Client: Which surface of the target, a PPE family protein from Mycobacterium tuberculosis, does this 81-residue minibinder cover?

Target: TLNARDQPPAEVSDQRVSGLTGAVQLFDLDDTWIGGSSAFMTDAALRYLKWLSKHSKRLWQTANTIHHLANTYEDIRQRVVPPAAIEDNREEVRRLIASDITGENAPAIAELDEQYQSYGDTNVQAMNLYAERAQTLLSQLPRWQEPPQIHQRGRGG

Starting binder: DLELLDELIEYIIELDELIEELAGLLEEAEDDDDDDDEIIREIARVIRRVRRLLPKLSATWSEIMERVAEAFGVDFDDEFQ

Folding the sequences together gives this model.
């Protein structure tokens, strides 16, 4: 279950959030400050631009990671061997052993055993990649939404 | 699933376009030593568009995260256990 709660909106922090909010409010105030403060407004817009650029890069990195995770999930899901196929493999081995009086089925059994191991390797690989991508994604998501104490844009999670 | 990711990517592309527009306006403001009210108003307009875009990005992003967690956790837990 995800930890989706974020900070209360009433905190007008003087860190990153405060700088963003201040810049936006200044630009909503059209002509009020323009006569005395054009450099001030341009400077605020530049700080906002820098935050946006970093935010966009984080969003792209996150979207890219999710895209890779979704592609990996779909690829692995198509490769994941259903339990029924694994059971069929083991049942066929049992059947071949039961009908094998002189060892004539040993090559077929060996092929099924190799197939069984390949199924397990594929499933383990899928789990490892999923866990790695999910961990990376979670570490990125909580940080940018709201850290518990730092008052950057957010860390969440 | 992938439709939500495409929607997120469309929003990010729109954000990047607004970022480039803002950067260009700021460069024009620097080259122009004058206080150009038109450039300042264009900057404010771009910032307002970004403000409207960010909640959409956040909402789409959050929904995608919930679905990814459900899809990966449920599918692997059921078949693995």
């Amino acid at each position: 279950t995800l930890n989706a709660r974020d900070q209360p909106p009433a905190e007008v922090s003087d860190q990153r959030v405060s700088g963003l909010t201040g810049a936006v409010q200044l630009f909503d105030l059209d002509d009020t400050w323009i006569g005395g403060s054009s450099a001030f407004m341009t400077d605020a817009a530049l700080r906002y631009l820098k935050w946006l650029s970093k935010h966009s890069k984080r969003l792209w990195q996150t979207a890219n990671t999710i895209h890779h995770l979704a592609n990996t999930y779909e690829d692995i899901r198509q490769r994941v061997v259903p339990p029924a196929a694994i059971e069929d493999n083991r049942e066929e081995v049992r059947r071949l052993i039961a009908s094998d009086i002189t060892g004539e089925n040993a090559p077929a059994i060996a092929e099924l055993d190799e197939q069984y191991q390949s199924y397990g390797d594929t499933n383990v690989q899928a789990m490892n990649l999923y866990a790695e991508r999910a961990q990376t994604l979670l570490s990125q998501l909580p940080r940018w939404q709201e850290p518990p104490q730092i008052h950057q844009r957010g860390r969440g999670g | 699933d992938l439709e939500l990711l495409d929607e997120l990517i469309e929003y990010i592309i729109e954000l990047d376009e607004l970022i480039e527009e803002l950067a260009g306006l700021l460069e024009e403001a620097e080259d122009d030593d004058d206080d150009d009210d038109e450039i300042i108003r264009e900057i404010a307009r771009v910032i307002r568009r970004v403000r409207r875009l960010l909640p959409k990005l956040s909402a789409t992003w959050s929904e995608i995260m919930e679905r990814v967690a459900e899809a990966f956790g449920v599918d692997f837990d059921d078949e693995f256990q």

Consultant: It covers a long, largely hydrophobic helical face and the loops beside it. Binder helix 1 runs along target L49, L52, W60 and H67, while helix 2 lies across target Y48, W51 and I66 and reaches the loop holding W144. All structures and binding outcomes here come from a computer model, not from measurement.

Client: What do D16→K and R41→N do to the starting design?

Consultant: This mutant is expected to be a weaker binder. Binder D16, in helix 1, hydrogen-bonds to target S56 and W60, whereas R41 in helix 2 has no consistent partner. Lysine cannot accept those bonds, a plausible cause, but the changes come together and the mutant has no reliable pose.

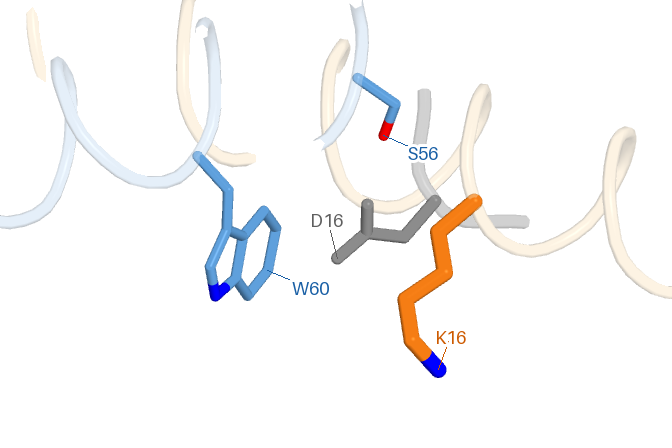
D16→K beside target S56 and W60, with the old side chain gray, the new one orange and target residues blue. Only one of the repeated predictions is pictured each time, with dashes for its possible hydrogen bonds; the text goes by what most predictions agree on, which may be fewer bonds.

Client: How about L26→D, I47→K and A69→F?

Consultant: A weaker binder is expected. Binder L26 rests on target T42, A45, L46 and L49, and binder I47 on target F27 and Y48; binder A69 makes no regular contact. The mutant cannot be placed with confidence, though putting charges on two mostly nonpolar patches probably hurts.

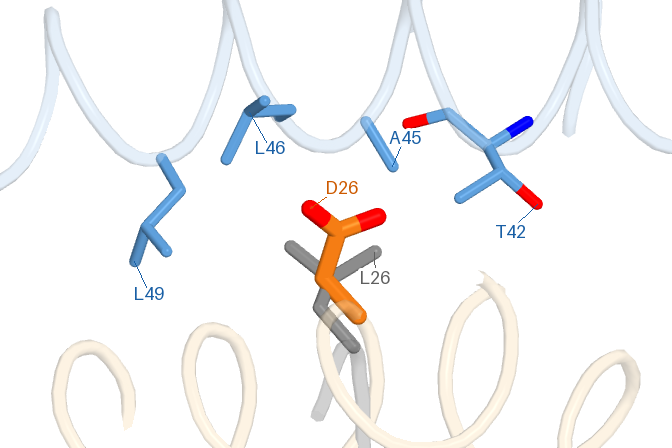
L26→D, overlaid on the earlier pose, with target T42, A45, L46 and L49.

Client: And I12→V with I43→L?

Consultant: That pair is also expected to give a weaker binder. Binder I12 sits against target L59 and W60, while binder I43 only grazes target A45. Valine is one carbon smaller and may fill the space less well, but the new contacts are uncertain.

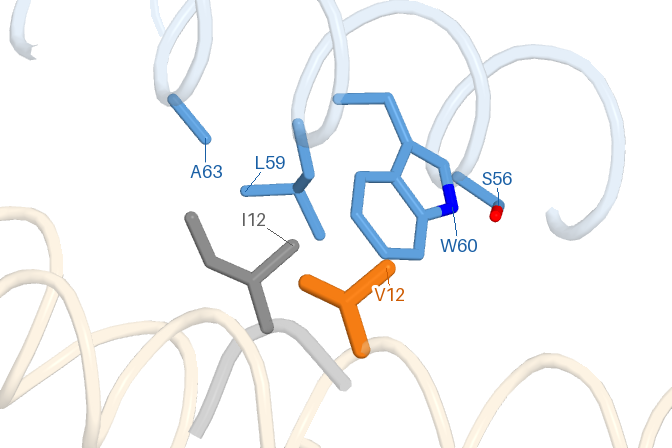
I12→V among target S56, L59, W60 and A63.

Client: What comes of L26→E, I43→A and F80→I?

Consultant: The expectation is a weaker binder, with no dependable pose. Glutamate brings charge to where binder L26 meets target L46 and L49. Alanine trims the side chain near target A45, and isoleucine replaces a binder loop ring lying on target M127. Any of these could contribute.

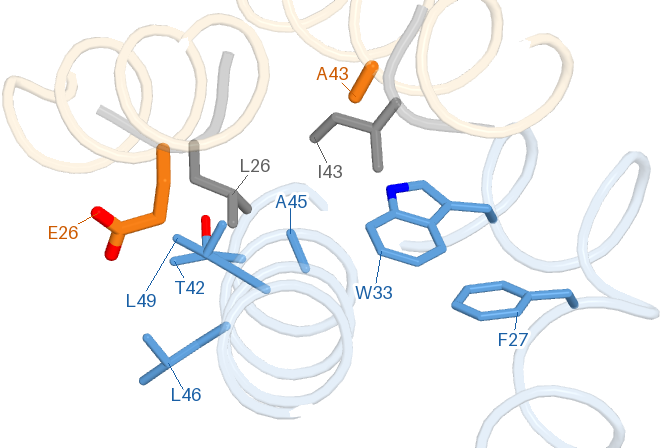
L26→E and I43→A with target residues including T42, A45, L46 and L49.

Client: What about L22→Y, A23→I and D35→E?

Consultant: Together they are expected to make a weaker binder. Binder L22 and A23 both touch target L49, and D35, in the binder's connecting loop, hydrogen-bonds to target S38. Larger side chains might crowd that leucine or misalign the bond, although the mutant's placement is too doubtful to tell.

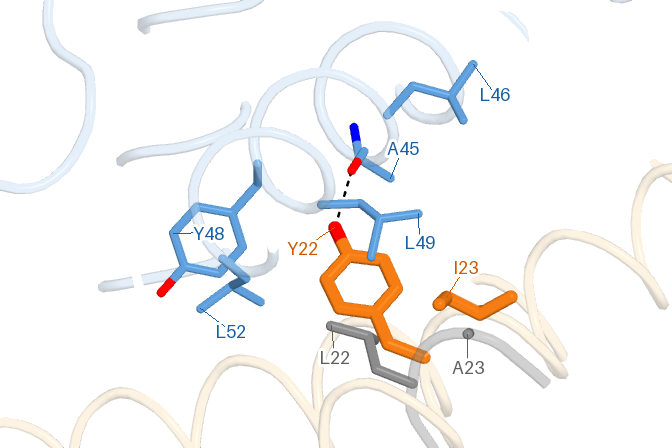
L22→Y and A23→I around target A45, L46, Y48, L49 and L52.

Client: How does I43→T with F76→R fare?

Consultant: It is expected to be a weaker binder, so the start remains the running best. Binder F76, in the tail, lies on target M127 and Y130, and binder I43 skims target A45. Both replacements are more polar, which may cost hydrophobic burial; no trustworthy pose shows where they go.

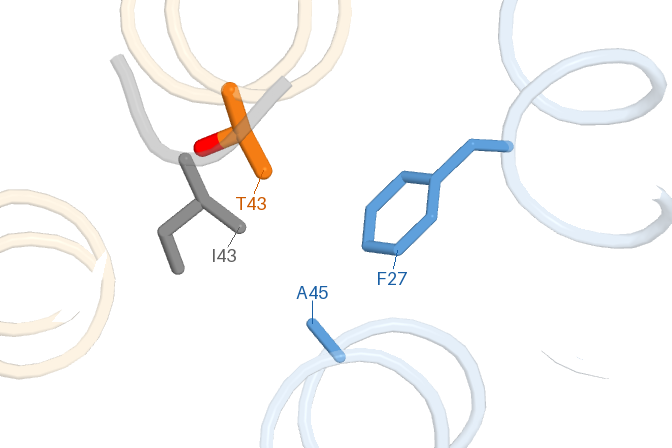
I43→T near target F27 and A45.

Client: What does S58→R do?

Consultant: This mutant is expected to be a stronger binder and becomes the running best. The serine in helix 2 has no lasting contact, but arginine reaches target W144 and forms a salt bridge with target E146. Its length and charge seem to suit a loop offering both a ring and an acid. Binder L54 also gains contact with target P147.

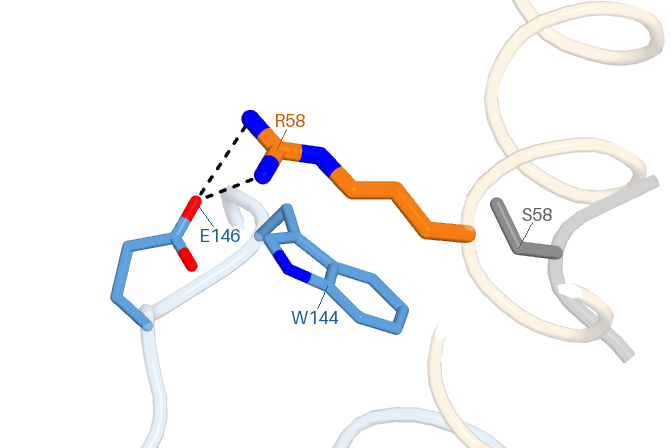
S58→R with target W144 and E146.

Client: And W61→R on top of that?

Consultant: Again a stronger binder is expected, and the change is kept. Like the tryptophan, binder R61 lies against target W144, but it adds a hydrogen bond to the backbone of target P142, a likely source of the gain. Elsewhere, binder L54, M65 and F80 pick up target W51, I66 and L141, respectively.

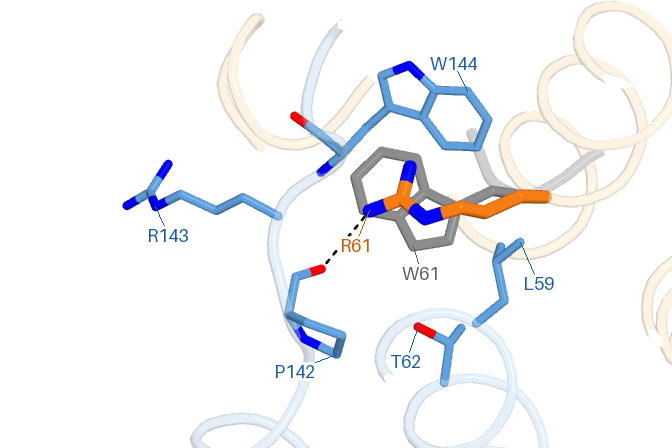
W61→R beside target P142, R143 and W144.

Client: What happens with L5→Y and I19→L?

Consultant: The result is expected to be a far weaker binder. Binder Y5 keeps the leucine's contacts with target A63, I66 and H67 and adds a hydrogen bond to the A63 backbone. Binder L19 still meets target L49 and L52. These contacts do not explain the drop.

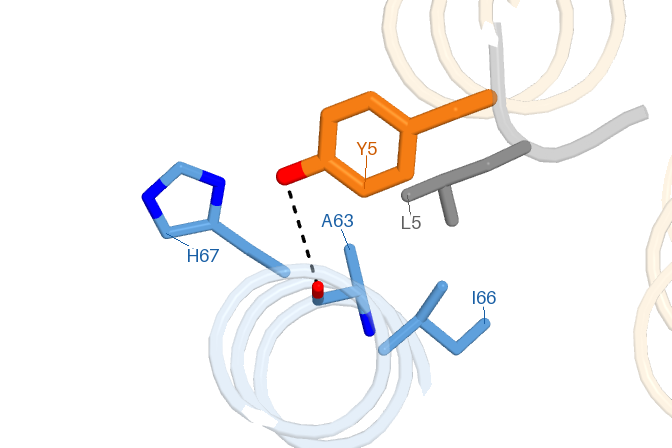
L5→Y against target A63, I66 and H67.

Client: How about I13→V, I43→K and R48→W?

Consultant: A much weaker binder is expected here. In the running best, binder I13 leans on target W60, binder I43 brushes target T42 and A45, and binder R48 just reaches target L29 and D30. Less cover for the tryptophan or misplaced charge could matter, but no credible pose separates the possibilities.

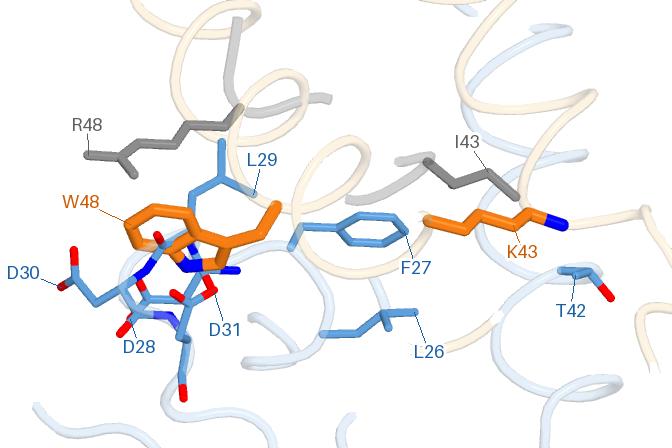
I43→K and R48→W, overlaid on the earlier pose, near target L29, D30, D31 and T42.

Client: What of I64→L with M65→F?

Consultant: They are expected to yield a stronger binder, and both carry forward. Binder position 64 stays on target I66, while position 65 goes from target I66 and L141 to T62 and I66. Binder V68, F72 and V74 gain target I66, A70 and L69, respectively, though binder L8 loses target A63 and binder F72 loses target A134. The end of helix 2 seems to fit the target helix better, with neither change separately creditable.

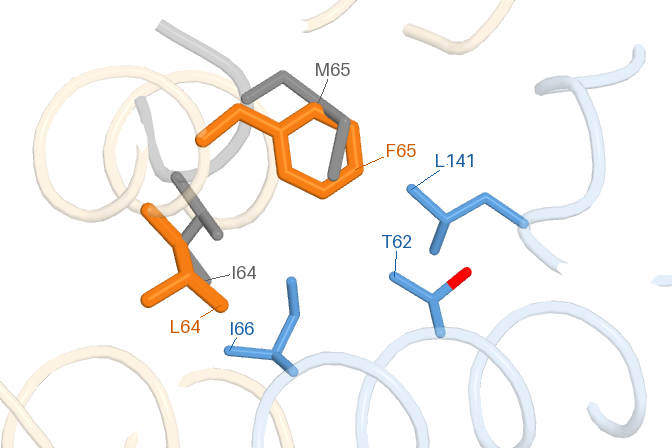
I64→L and M65→F with target T62, I66 and L141.

Client: And A23→D?

Consultant: This one is expected to be a weaker binder. The aspartate in helix 1 touches target L49 just as alanine does. Presumably the cost lies in holding a carboxylate against a leucine, which cannot replace the water it sheds.

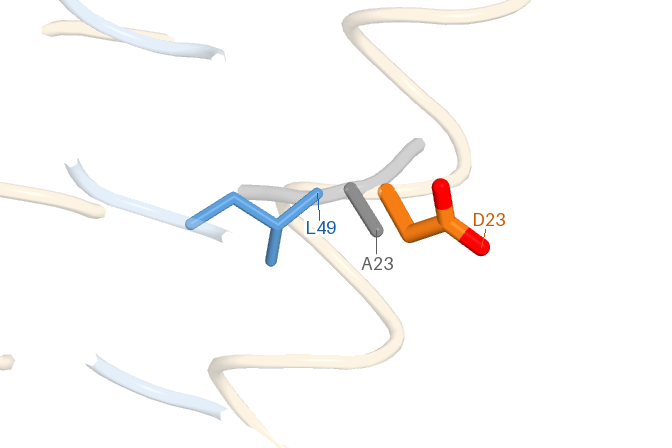
A23→D next to target L49.

Client: What do I12→Y and R48→M give?

Consultant: They are expected to give a far weaker binder. Binder Y12 retains target L59 and W60 and adds a hydrogen bond to the L59 backbone. However, binder M48 lacks the arginine's salt bridge to target D31 and its bond to the target F27 backbone, and binder L5 loses target H67. Either those losses or tyrosine's bulk could be responsible.

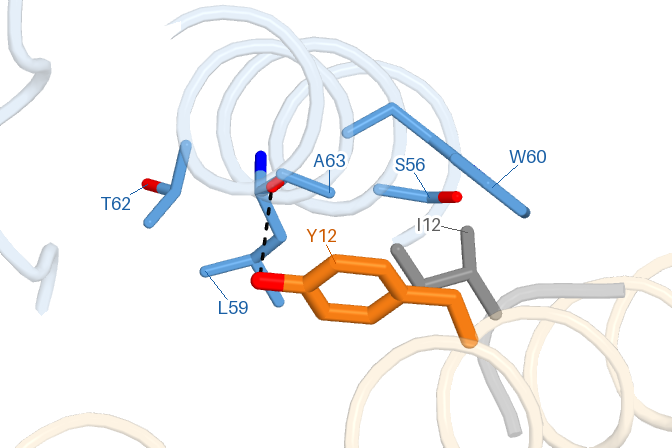
I12→Y among target S56, L59, W60, T62 and A63.

Client: How does V50→F turn out?

Consultant: A far weaker binder is the expectation. Binder V50, in helix 2, nestles against target Y48 and L52. With phenylalanine no convincing pose emerges, suggesting that the ring is too large for this spot despite being hydrophobic.

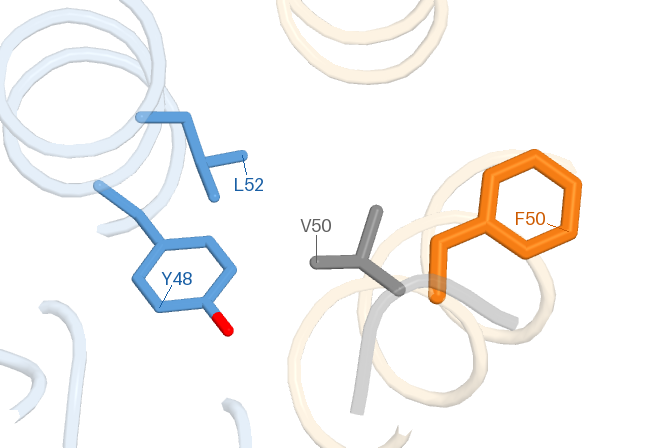
V50→F, overlaid on the earlier pose, with target Y48 and L52.

Client: What about A44→I, A59→R and F80→N?

Consultant: This mutant is expected to be a stronger binder, and all three changes join the running best. Binder I44 reaches target W33 and M41, where alanine has no steady contact. Binder position 59 has no regular partner either way, and binder N80 gives up the phenylalanine's contact with target L141. The new hydrophobic packing may outweigh that loss, but no mutant isolates it.

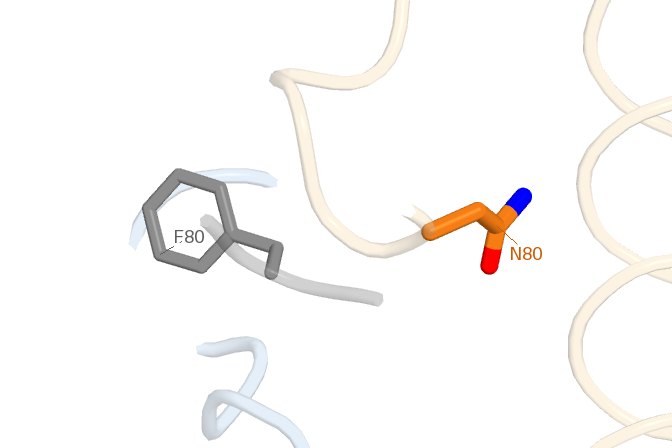
F80→N, with the old binder overlaid on the new pose and no target residue close enough to draw.

Client: And L54→M?

Consultant: It is expected to be about as strong a binder, so leucine stays. Methionine keeps target W51 and trades target P147 for H55 and W144. Binder R51 gains a bond to the target D28 backbone, while binder L57 loses target W144. The exchanges appear to cancel.

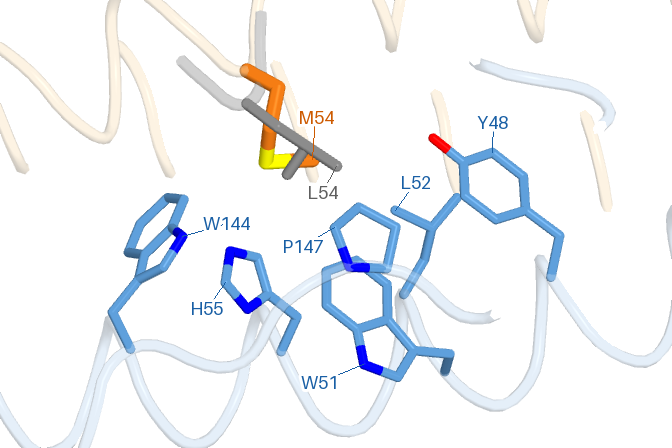
L54→M among target W51, H55, W144 and P147.

Client: What follows from R58→I with R61→S?

Consultant: The pair is expected to produce a much weaker binder, with no reliable pose. Both binder arginines lie on target W144, one pairing with target E146 and the other bonding to the target P142 backbone. Isoleucine has no charge and serine little reach, so those interactions probably disappear.

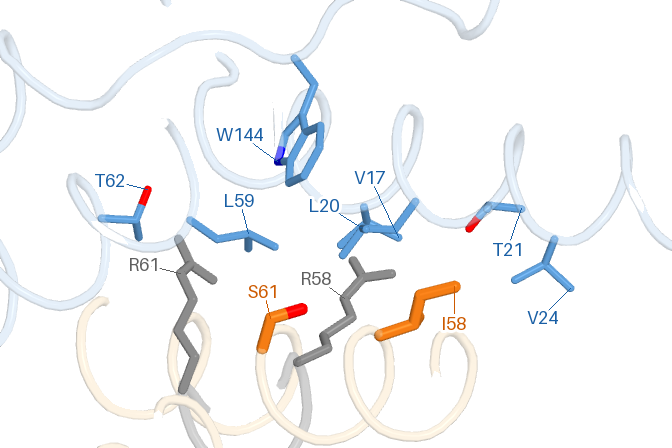
R58→I and R61→S with target residues including L59, T62 and W144.

Client: How about I47→T?

Consultant: Neither a stronger nor a weaker binder is expected, and isoleucine remains. Binder I47 touches target L29, Y48 and I150; threonine keeps Y48 and otherwise meets the target's L26 and F27. Binder I44 loses target W33. A smaller branched side chain seems tolerable here.

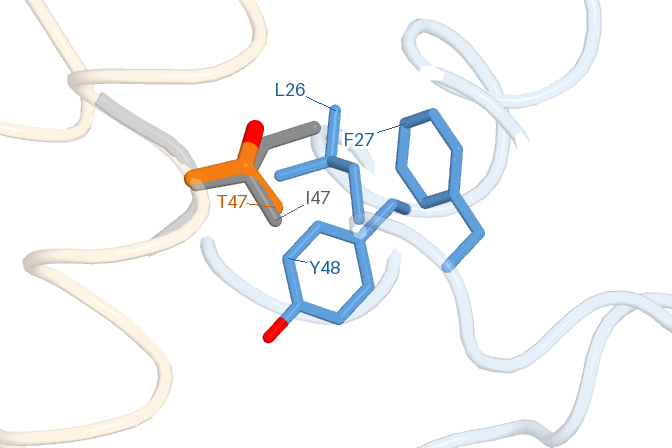
I47→T, with the old binder overlaid on the new pose, beside target L26, F27 and Y48.

Client: What do L2→F and E79→R do?

Consultant: The mutant is expected to be a comparable binder and is not adopted. Binder L2 grazes target A70, while F2 finds no consistent partner. Binder E79 skims target R143 and W144, and its replacement rests against R143 despite their like charges. These positions near the chain ends seem to matter little.

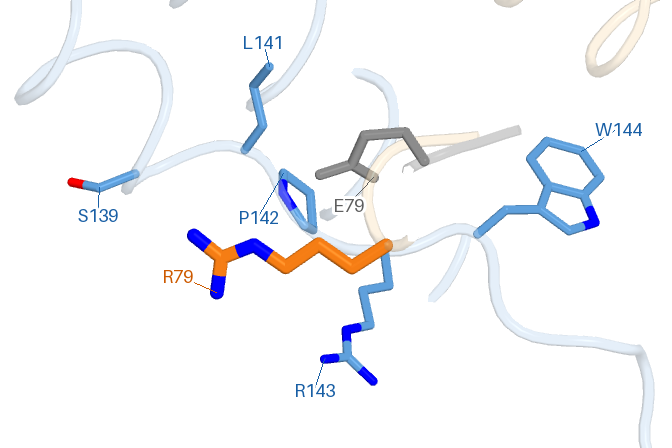
E79→R near target L141, P142, R143 and W144.

Client: Which design is best overall?

Consultant: The one carrying A44→I, S58→R, A59→R, W61→R, I64→L, M65→F and F80→N. It is expected to be a far stronger binder than the start, and its interface is confidently predicted.

Its sequence: DLELLDELIEYIIELDELIEELAGLLEEAEDDDDDDDEIIREIIRVIRRVRRLLPKLRRTRSELFERVAEAFGVDFDDENQ

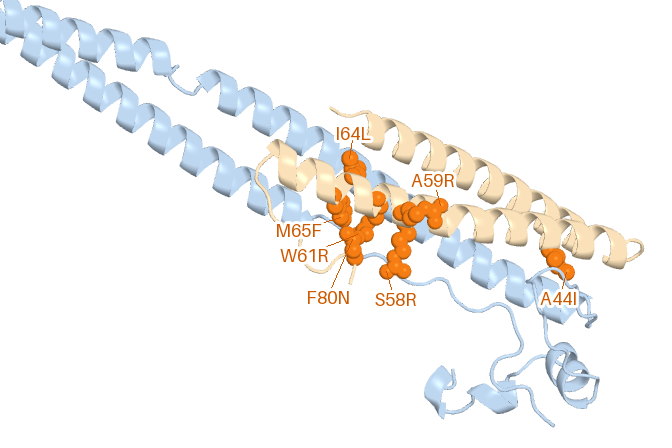
The final complex, with the target pale blue, the binder pale orange and side chains that differ from the start as orange spheres.

Client: So what does this target want from a binder?

Consultant: The predictions favor closely fitted hydrophobic side chains with polar anchors. On binder helix 1, L5, I12, I19, A23 and L26 cover the target helix from H67 back to T42, while binder D16 accepts hydrogen bonds from target S56 and W60. On helix 2, they favor arginines at 58 and 61, facing target P142, W144 and E146. They also favor binder L64 and F65 on target I66, and binder I44 on target W33 and M41, though that evidence comes from grouped changes. Binder positions 47 and 54 allow some variation.

The clearest things to avoid are an acid at binder 23 and a large ring at binder 50. Grouped changes also caution against acids at binder 26, lysine at 16, resizing I12 and removing both anchoring arginines. An extra hydrogen bond is not enough by itself to ensure stronger predicted binding.